Editing a minibinder against an S1 RNA binding family protein

A phenylalanine sits next to a proline on a loop of the target, offering a broad, water-avoiding ring for a binder to settle against. Nearby, the target's strands present a mix of nonpolar side chains, serines and arginines. The target is an S1 RNA binding family protein from Amycolatopsis thermoflava, and the sequence here may be a single domain of it.

Target sequence: MSQYQVSQAVWRDFLAQHADGGVIAATVTRVLPFGALVELPPGVPGLLSRPAWTAEAEAGERVEVRIASLDVENRRVSVVPA

Starting minibinder, 67 residues: MEEFLLFERDHDGITVRAREKPSGTLRYTFRLPDAEFEYEASPFDVWPLYDAWERLVRRVERARRAQ

Here is the predicted structure of the unmutated complex.
Amino acid sequence: MSQYQVSQAVWRDFLAQHADGGVIAATVTRVLPFGALVELPPGVPGLLSRPAWTAEAEAGERVEVRIASLDVENRRVSVVPA
Amino acid sequence: MEEFLLFERDHDGITVRAREKPSGTLRYTFRLPDAEFEYEASPFDVWPLYDAWERLVRRVERARRAQ
């Protein structure tokens, strides 16, 4: 895999920060044909799928998301639009 | 029932097509000039699809550099 895994400390802080399942302001880091990579504070990668998200995006764009699932092994999340 | 086409896009010489199956699972097709790969993914957990995409992109890049 080409993606760097965030530290355990970052992952723990992320889970604690978003434990309530609320809306998260994320930043698009890369546009893909099937969605977008985003970054959720405090630095966890997220993947937003195109079927759930219809707008065209640019890197650097802010988007509001909710966590749909966790990939604990790789310390990353799948997200959907809020 | 029939699969429903959600989208089709080209990126870096790879055509990506997504269809929704009656079960709610998505079927993704990655098409190259000489090959086609299919992957199924949950609409709410697409990281395995990203991992497959990254491997395919690297493979295409290596093939282009080898020519």
């Amino acid at each position: 895999m080409s993606q760097y895994q965030v530290s355990q400390a970052v992952w723990r802080d992320f889970l604690a920060q978003h434990a309530d399942g609320g809306v998260i302001a994320a930043t698009v880091t890369r546009v893909l044909p099937f969605g977008a990579l985003v970054e959720l504070p405090p630095g966890v990668p997220g993947l937003l799928s195109r079927p759930a998200w219809t707008a065209e995006a640019e890197a650097g764009e802010r988007v509001e998301v909710r966590i749909a699932s966790l990939d604990v092994e790789n310390r990353r999340v799948s997200v959907v639009p809020a | 029932m029939e699969e429903f086409l959600l989208f089709e896009r080209d990126h870096d010489g790879i055509t990506v097509r997504a269809r929704e199956k009656p079960s709610g699972t998505l079927r993704y097709t990655f098409r190259l000039p000489d090959a086609e790969f299919e992957y199924e993914a949950s609409p709410f957990d697409v990281w395995p699809l990203y991992d497959a995409w990254e491997r395919l992109v690297r493979r295409v890049e290596r093939a282009r550099r080898a020519q």

Every structure and every shift in binding described here is a computed prediction, with no measurement to confirm it. Each step edits the parent sequence, meaning the best design so far. Residues belong to the binder unless marked as the target's.

1. Does changing Asp45 to Asn reduce the binder's affinity for the target? Result: No, predicted affinity seems steady. Either side chain only grazes target Ser69 and Ser78 from this loop position, so the negative charge appears to contribute little. The parent sequence keeps Asp45.

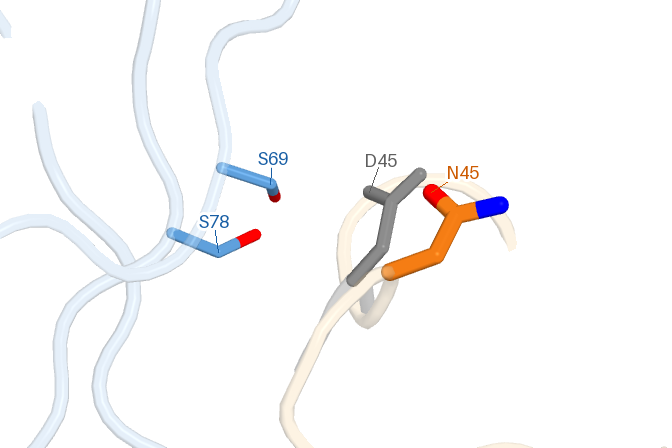
Asp45 to Asn near target Ser69 and Ser78, with the old side chain in gray, the new one in orange and target residues in blue. Dashes in these pictures mark polar contacts in a single prediction; a bond that most other predictions lack is treated as absent in the text.

2. Might a loop carrying Pro43 to Asn, Phe44 to Leu and Asp45 to Ser bind more poorly? Result: No; similar binding is expected. Position 43 still brushes target Ser49, while Ser45 has no lasting contact. Leu44 gives up the ring's packing against target Ala68 and Val80 but keeps the backbone hydrogen bond to target Ser69. Leu6, Arg9 and Trp47 also lose some packing, apparently at little net cost. None of these edits is kept.

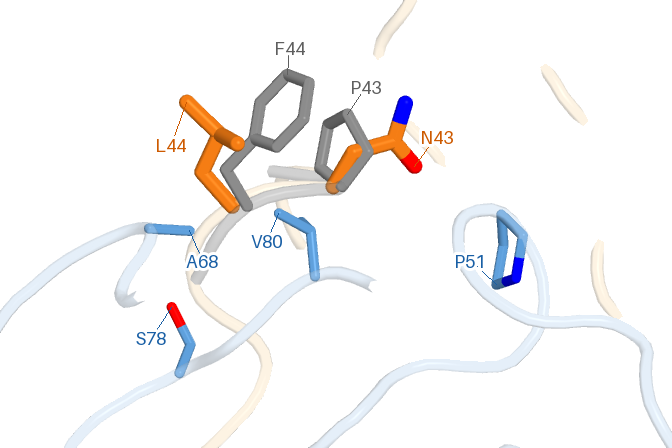
Phe44 to Leu and Pro43 to Asn, with target Pro51, Ala68, Ser78 and Val80.

3. How does Asp51 to Glu affect the thermodynamic favourability of binding? Result: It is predicted to be about the same. The longer acid forms the same salt bridge from the helix to target Arg76, suggesting that either length serves, although Phe7 loses touch with target Pro51. The parent sequence is unchanged.

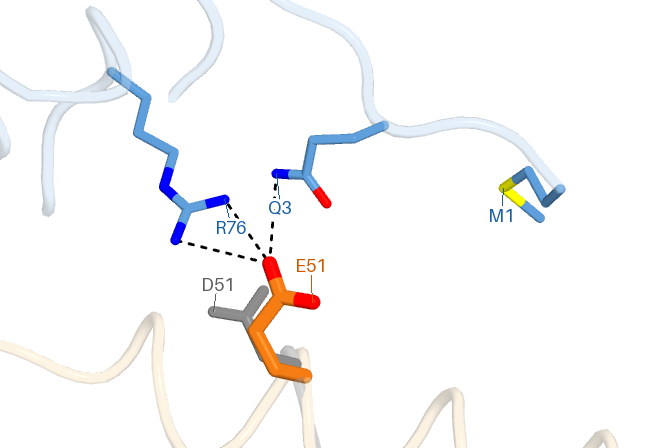
Asp51 to Glu, with target Met1, Gln3 and Arg76.

4. Does Phe4 to Arg lower affinity? Result: No, computed affinity holds steady. Trading a ring for a positive charge is a big chemical change, but neither residue makes a stable target contact from this spot on the first strand. Phe4 stays.

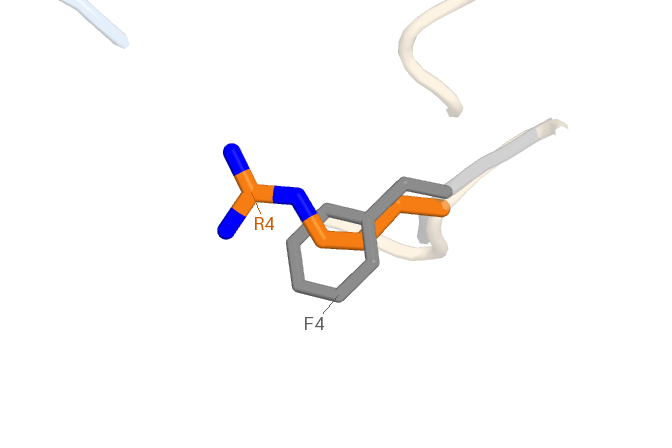
Phe4 to Arg, with no target residue close enough to draw.

5. Might Val16 to Ile, Leu26 to Met and Tyr50 to Phe together weaken binding? Result: Yes, far poorer binding is expected. In the parent sequence, strand residues Val16 and Leu26 rest on target Pro33 and Pro51 respectively, while Tyr50 on the helix meets target Leu32, Phe34, Leu37 and Leu47. The edits look mild, yet the variant cannot be placed reliably on the target. No single edit can be blamed, and all are dropped.

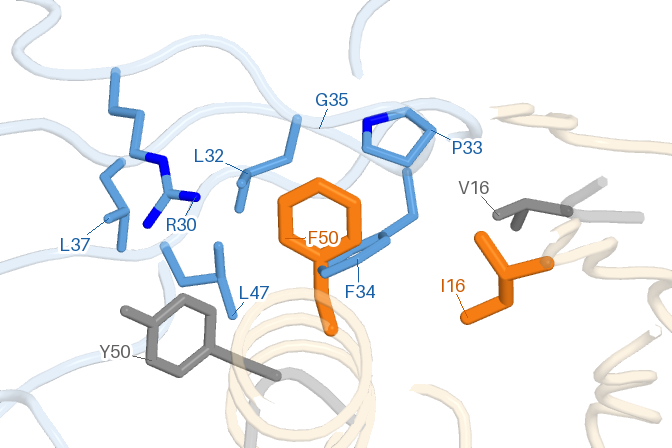
Tyr50 to Phe and Val16 to Ile, laid onto the parent's pose, with target residues including Leu32, Pro33, Phe34, Leu37 and Leu47.

6. What does Arg55 to Lys do to the favourability of binding? Result: It is essentially unaffected in the prediction. This helix position keeps its positive charge and has no lasting target contact either way. The edit is not carried forward.

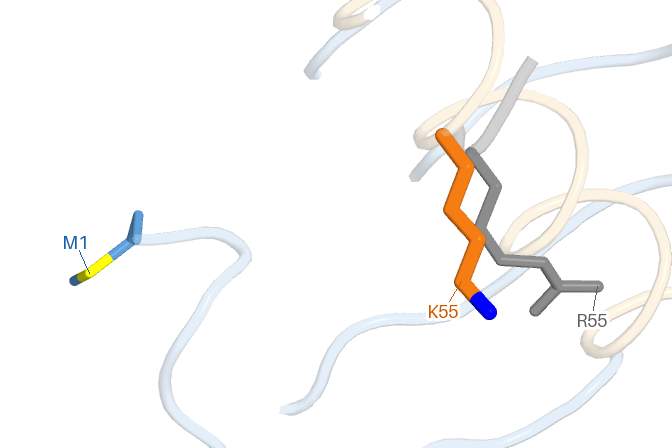
Arg55 to Lys, with target Met1.

7. Does Trp47 to Lys reduce affinity? Result: Yes, predicted affinity falls sharply. From the helix, Trp47 nestles among target Leu37, Pro45, Gly46, Leu47, Arg76, Val77 and Ser78, and hydrogen bonds to the backbone of target Val77. The lysine variant has no dependable bound arrangement, probably because a thin, charged chain cannot replace a broad ring in this pocket. Trp47 stays.

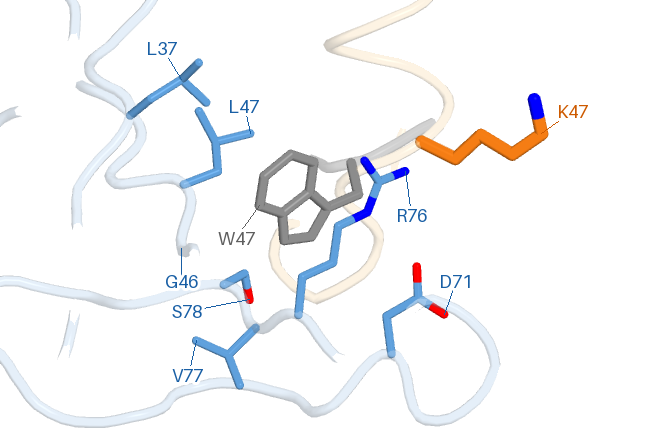
Trp47 to Lys, with target residues including Leu37, Leu47, Arg76 and Val77.

8. Might a variant with Asp45 to Glu, Leu49 to Arg and Arg58 to Lys bind more poorly? Result: Yes, it is expected to bind much more poorly, and its position on the target becomes uncertain. In the parent sequence, Asp45 in the loop and Arg58 on the helix only skim the target, whereas Leu49 lies against target Phe34. A charge beside that ring is a plausible cause, though this step does not isolate it. All three edits are discarded.

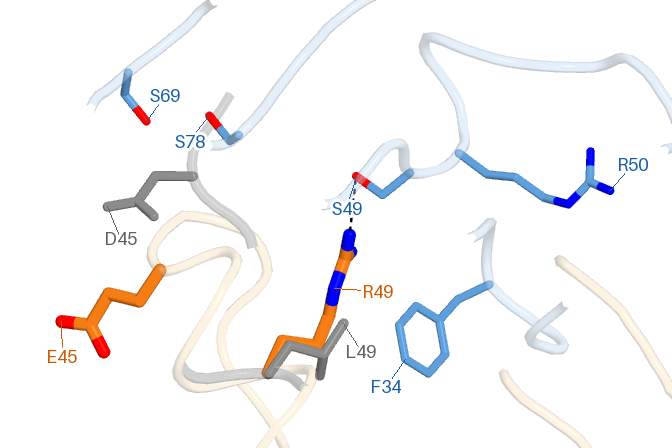
Leu49 to Arg and Asp45 to Glu, with target Phe34, Ser49, Arg50, Ser69 and Ser78.

9. How does the favourability of binding respond to Leu49 to Tyr? Result: It is predicted to go down. Leucine fits against target Phe34, but tyrosine hardly touches it, and its helix neighbour Tyr50 loses contact with target Leu47. The larger, stiffer side chain seems a poorer fit, and Leu49 remains.

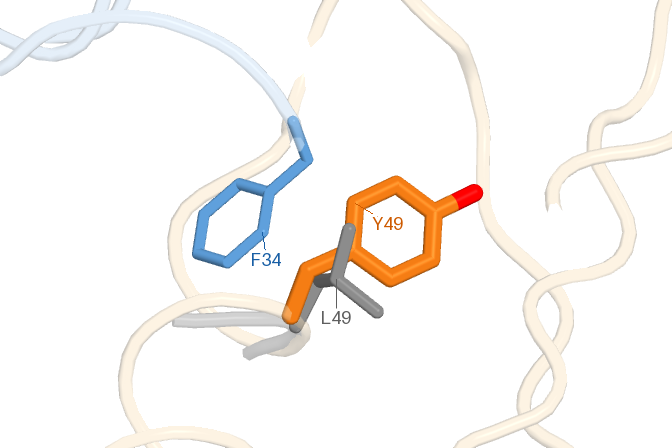
Leu49 to Tyr beside target Phe34.

10. Does Leu26 to Val cost the binder affinity? Result: No, modelled affinity seems to increase. Both residues touch target Pro51 from the third strand, so the contacts do not explain the gain. Valine's general preference for strands may play a part. Val26 joins the parent sequence.

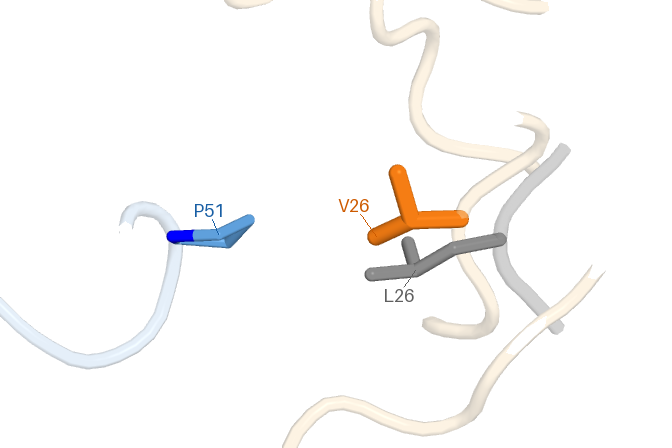
Leu26 to Val beside target Pro51.

11. Might Tyr28 to Phe, Phe44 to Trp and Glu54 to Asp make a weaker binder? Result: Yes, much weaker binding is expected, with no trustworthy placement on the target. Beforehand, Tyr28 on the third strand meets target Phe34, Phe44 covers target Ala68 and Val80, and Glu54 on the helix pairs with target Arg30. A bulkier ring might crowd the loop, or a shorter acid might fall short of its partner, but the effects cannot be separated. The parent sequence stands.

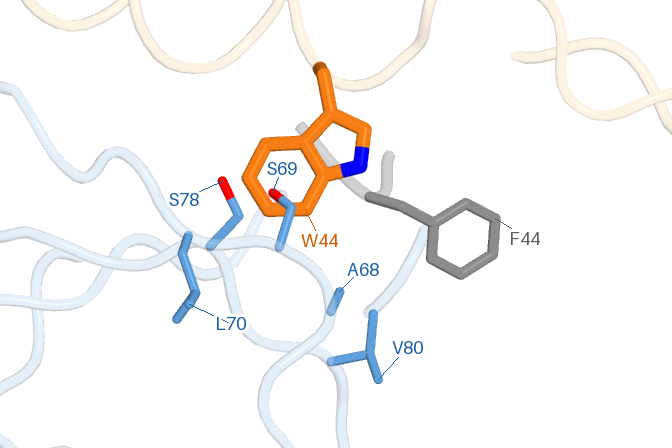
Phe44 to Trp, laid onto the parent's pose, with target Ala68, Ser69, Leu70, Ser78 and Val80.

12. How do His11 to Gln, Phe44 to Ala and Asp51 to Glu affect the favourability of binding? Result: It goes up in the prediction. On the first strand, Gln11 keeps the contact with target Pro33 and adds a hydrogen bond to the backbone of target Val31. Ala44 sheds the ring's packing but makes backbone hydrogen bonds to target Ser78 as well as Ser69, while Val46 and Trp47 lose contacts with target Ser78. Glu51 still pairs with target Arg76. That edit was neutral alone in step 3, which hints that the new hydrogen bonds matter, though neither is tested separately. All three edits are kept.

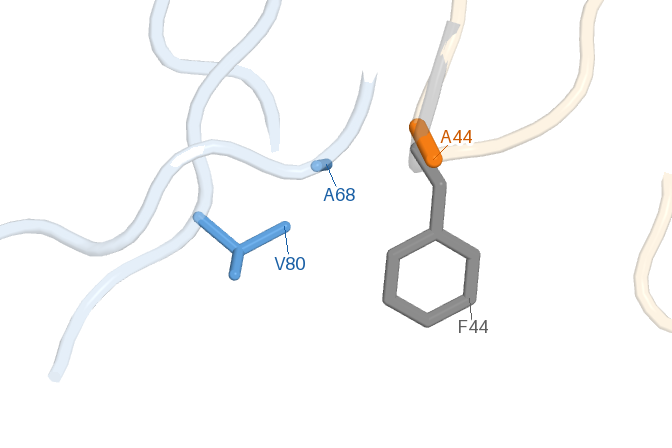
Phe44 to Ala, with target Ala68 and Val80.

13. Does Arg9 to Tyr reduce affinity? Result: Yes, computed affinity drops steeply. Tyrosine still meets target Pro33 from the first strand, but nearby Gln11 no longer does. The ring may disturb its neighbour, or the lost charge may matter; the small change in contacts does not fully explain so large a drop. Arg9 stays.

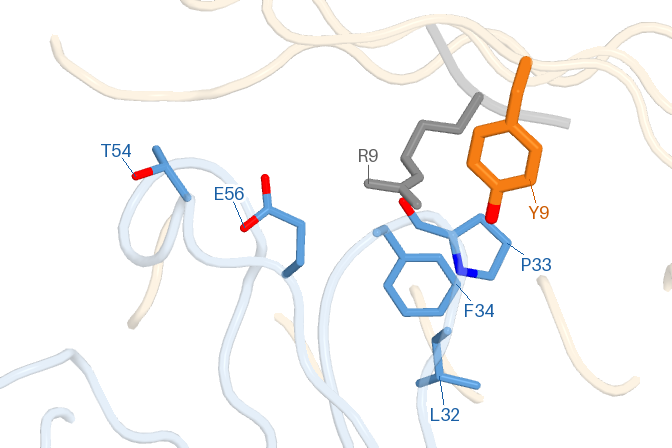
Arg9 to Tyr, with target Leu32, Pro33, Phe34, Thr54 and Glu56.

14. Might Phe7 to Gln, Leu49 to Ile and Glu54 to Pro impair binding? Result: Yes, poorer binding is expected. Position 7 on the first strand leaves target Pro33 and Phe34 for target Arg50, while Ile49 stays against target Phe34. Pro54 loses the salt bridge to target Arg30 and may distort the helix. Arg9 and Val46 gain packing, but Ala44 loses its bond to target Ser69. The losses seem to outweigh the gains, and the whole set is dropped.

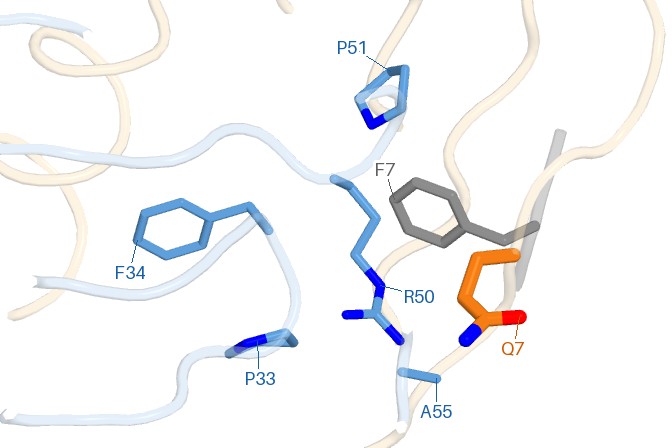
Phe7 to Gln, with target Pro33, Phe34, Arg50, Pro51 and Ala55.

15. How is the favourability of binding affected by Tyr50 to Val? Result: It is predicted to stay about level. Valine still reaches target Phe34, Leu37 and Leu47, and exchanges target Leu32 for target Tyr4. Arg9 gains contact with target Arg50 and a salt bridge to target Glu56, perhaps offsetting contacts lost by Phe7, Ala44 and Glu51. The parent sequence keeps Tyr50.

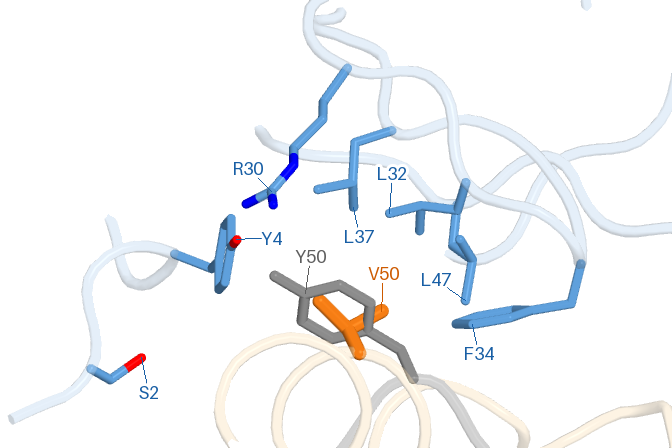
Tyr50 to Val, with target residues including Tyr4, Leu32, Phe34, Leu37 and Leu47.

16. Does Ser42 to Thr lower affinity? Result: No, predicted affinity seems to rise. Neither loop residue holds a contact with the target, but elsewhere Arg9 gains a salt bridge to target Glu56. The effect looks indirect, and since that bridge also appears in step 15 without a net gain, it may be only part of the reason. Thr42 is kept.

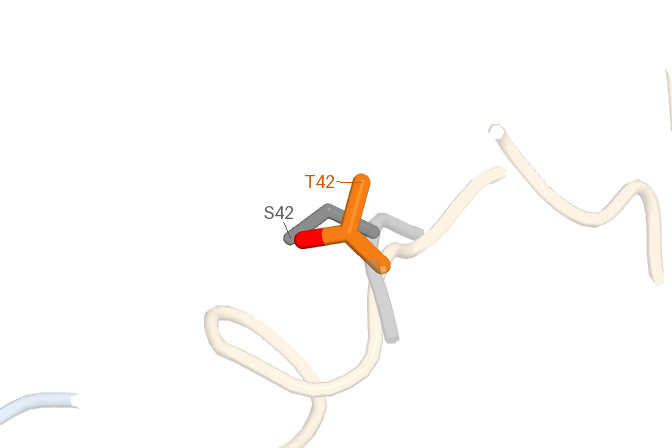
Ser42 to Thr, with no target residue close enough to draw.

The best design comes from step 16 and carries His11 to Gln, Leu26 to Val, Ser42 to Thr, Phe44 to Ala and Asp51 to Glu. It is predicted to bind far better than the starting design, and its interface is modelled with confidence.

Final sequence: MEEFLLFERDQDGITVRAREKPSGTVRYTFRLPDAEFEYEATPADVWPLYEAWERLVRRVERARRAQ

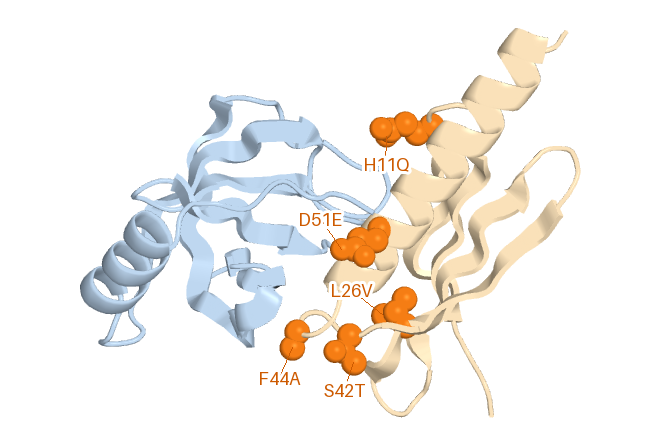
The whole final complex, with the target in pale blue, the binder in pale orange and side chains that differ from the start as orange spheres.

What does this target want from a binder? The predictions favour covering two nonpolar patches. Trp47 fills the pocket by target Leu37, Leu47 and Val77, with Val46 alongside. Around target Pro33 and Phe34 gather Phe7, Val16, Tyr28, Phe30, Leu49 and Trp53. Position 50 spans both patches and accepts tyrosine or valine.

At the edges, the favoured design matches charges: Glu51 with target Arg76 (aspartate also serves), Glu54 with target Arg30, and Arg9 with target Glu56. Gln11 hydrogen bonds to the target's backbone, and a small alanine suffices at 44, where backbone hydrogen bonds link the loop to the target. Valine at 26 and threonine at 42 are also favoured, for reasons the contacts leave open.

The predictions argue against lysine at 47 and tyrosine at 9 or 49. Arginine at 49, tryptophan at 44, glutamine at 7 and aspartate or proline at 54 are suspect too, though each appears only alongside other edits. Even conservative swaps deserve caution when several land on the interface at once.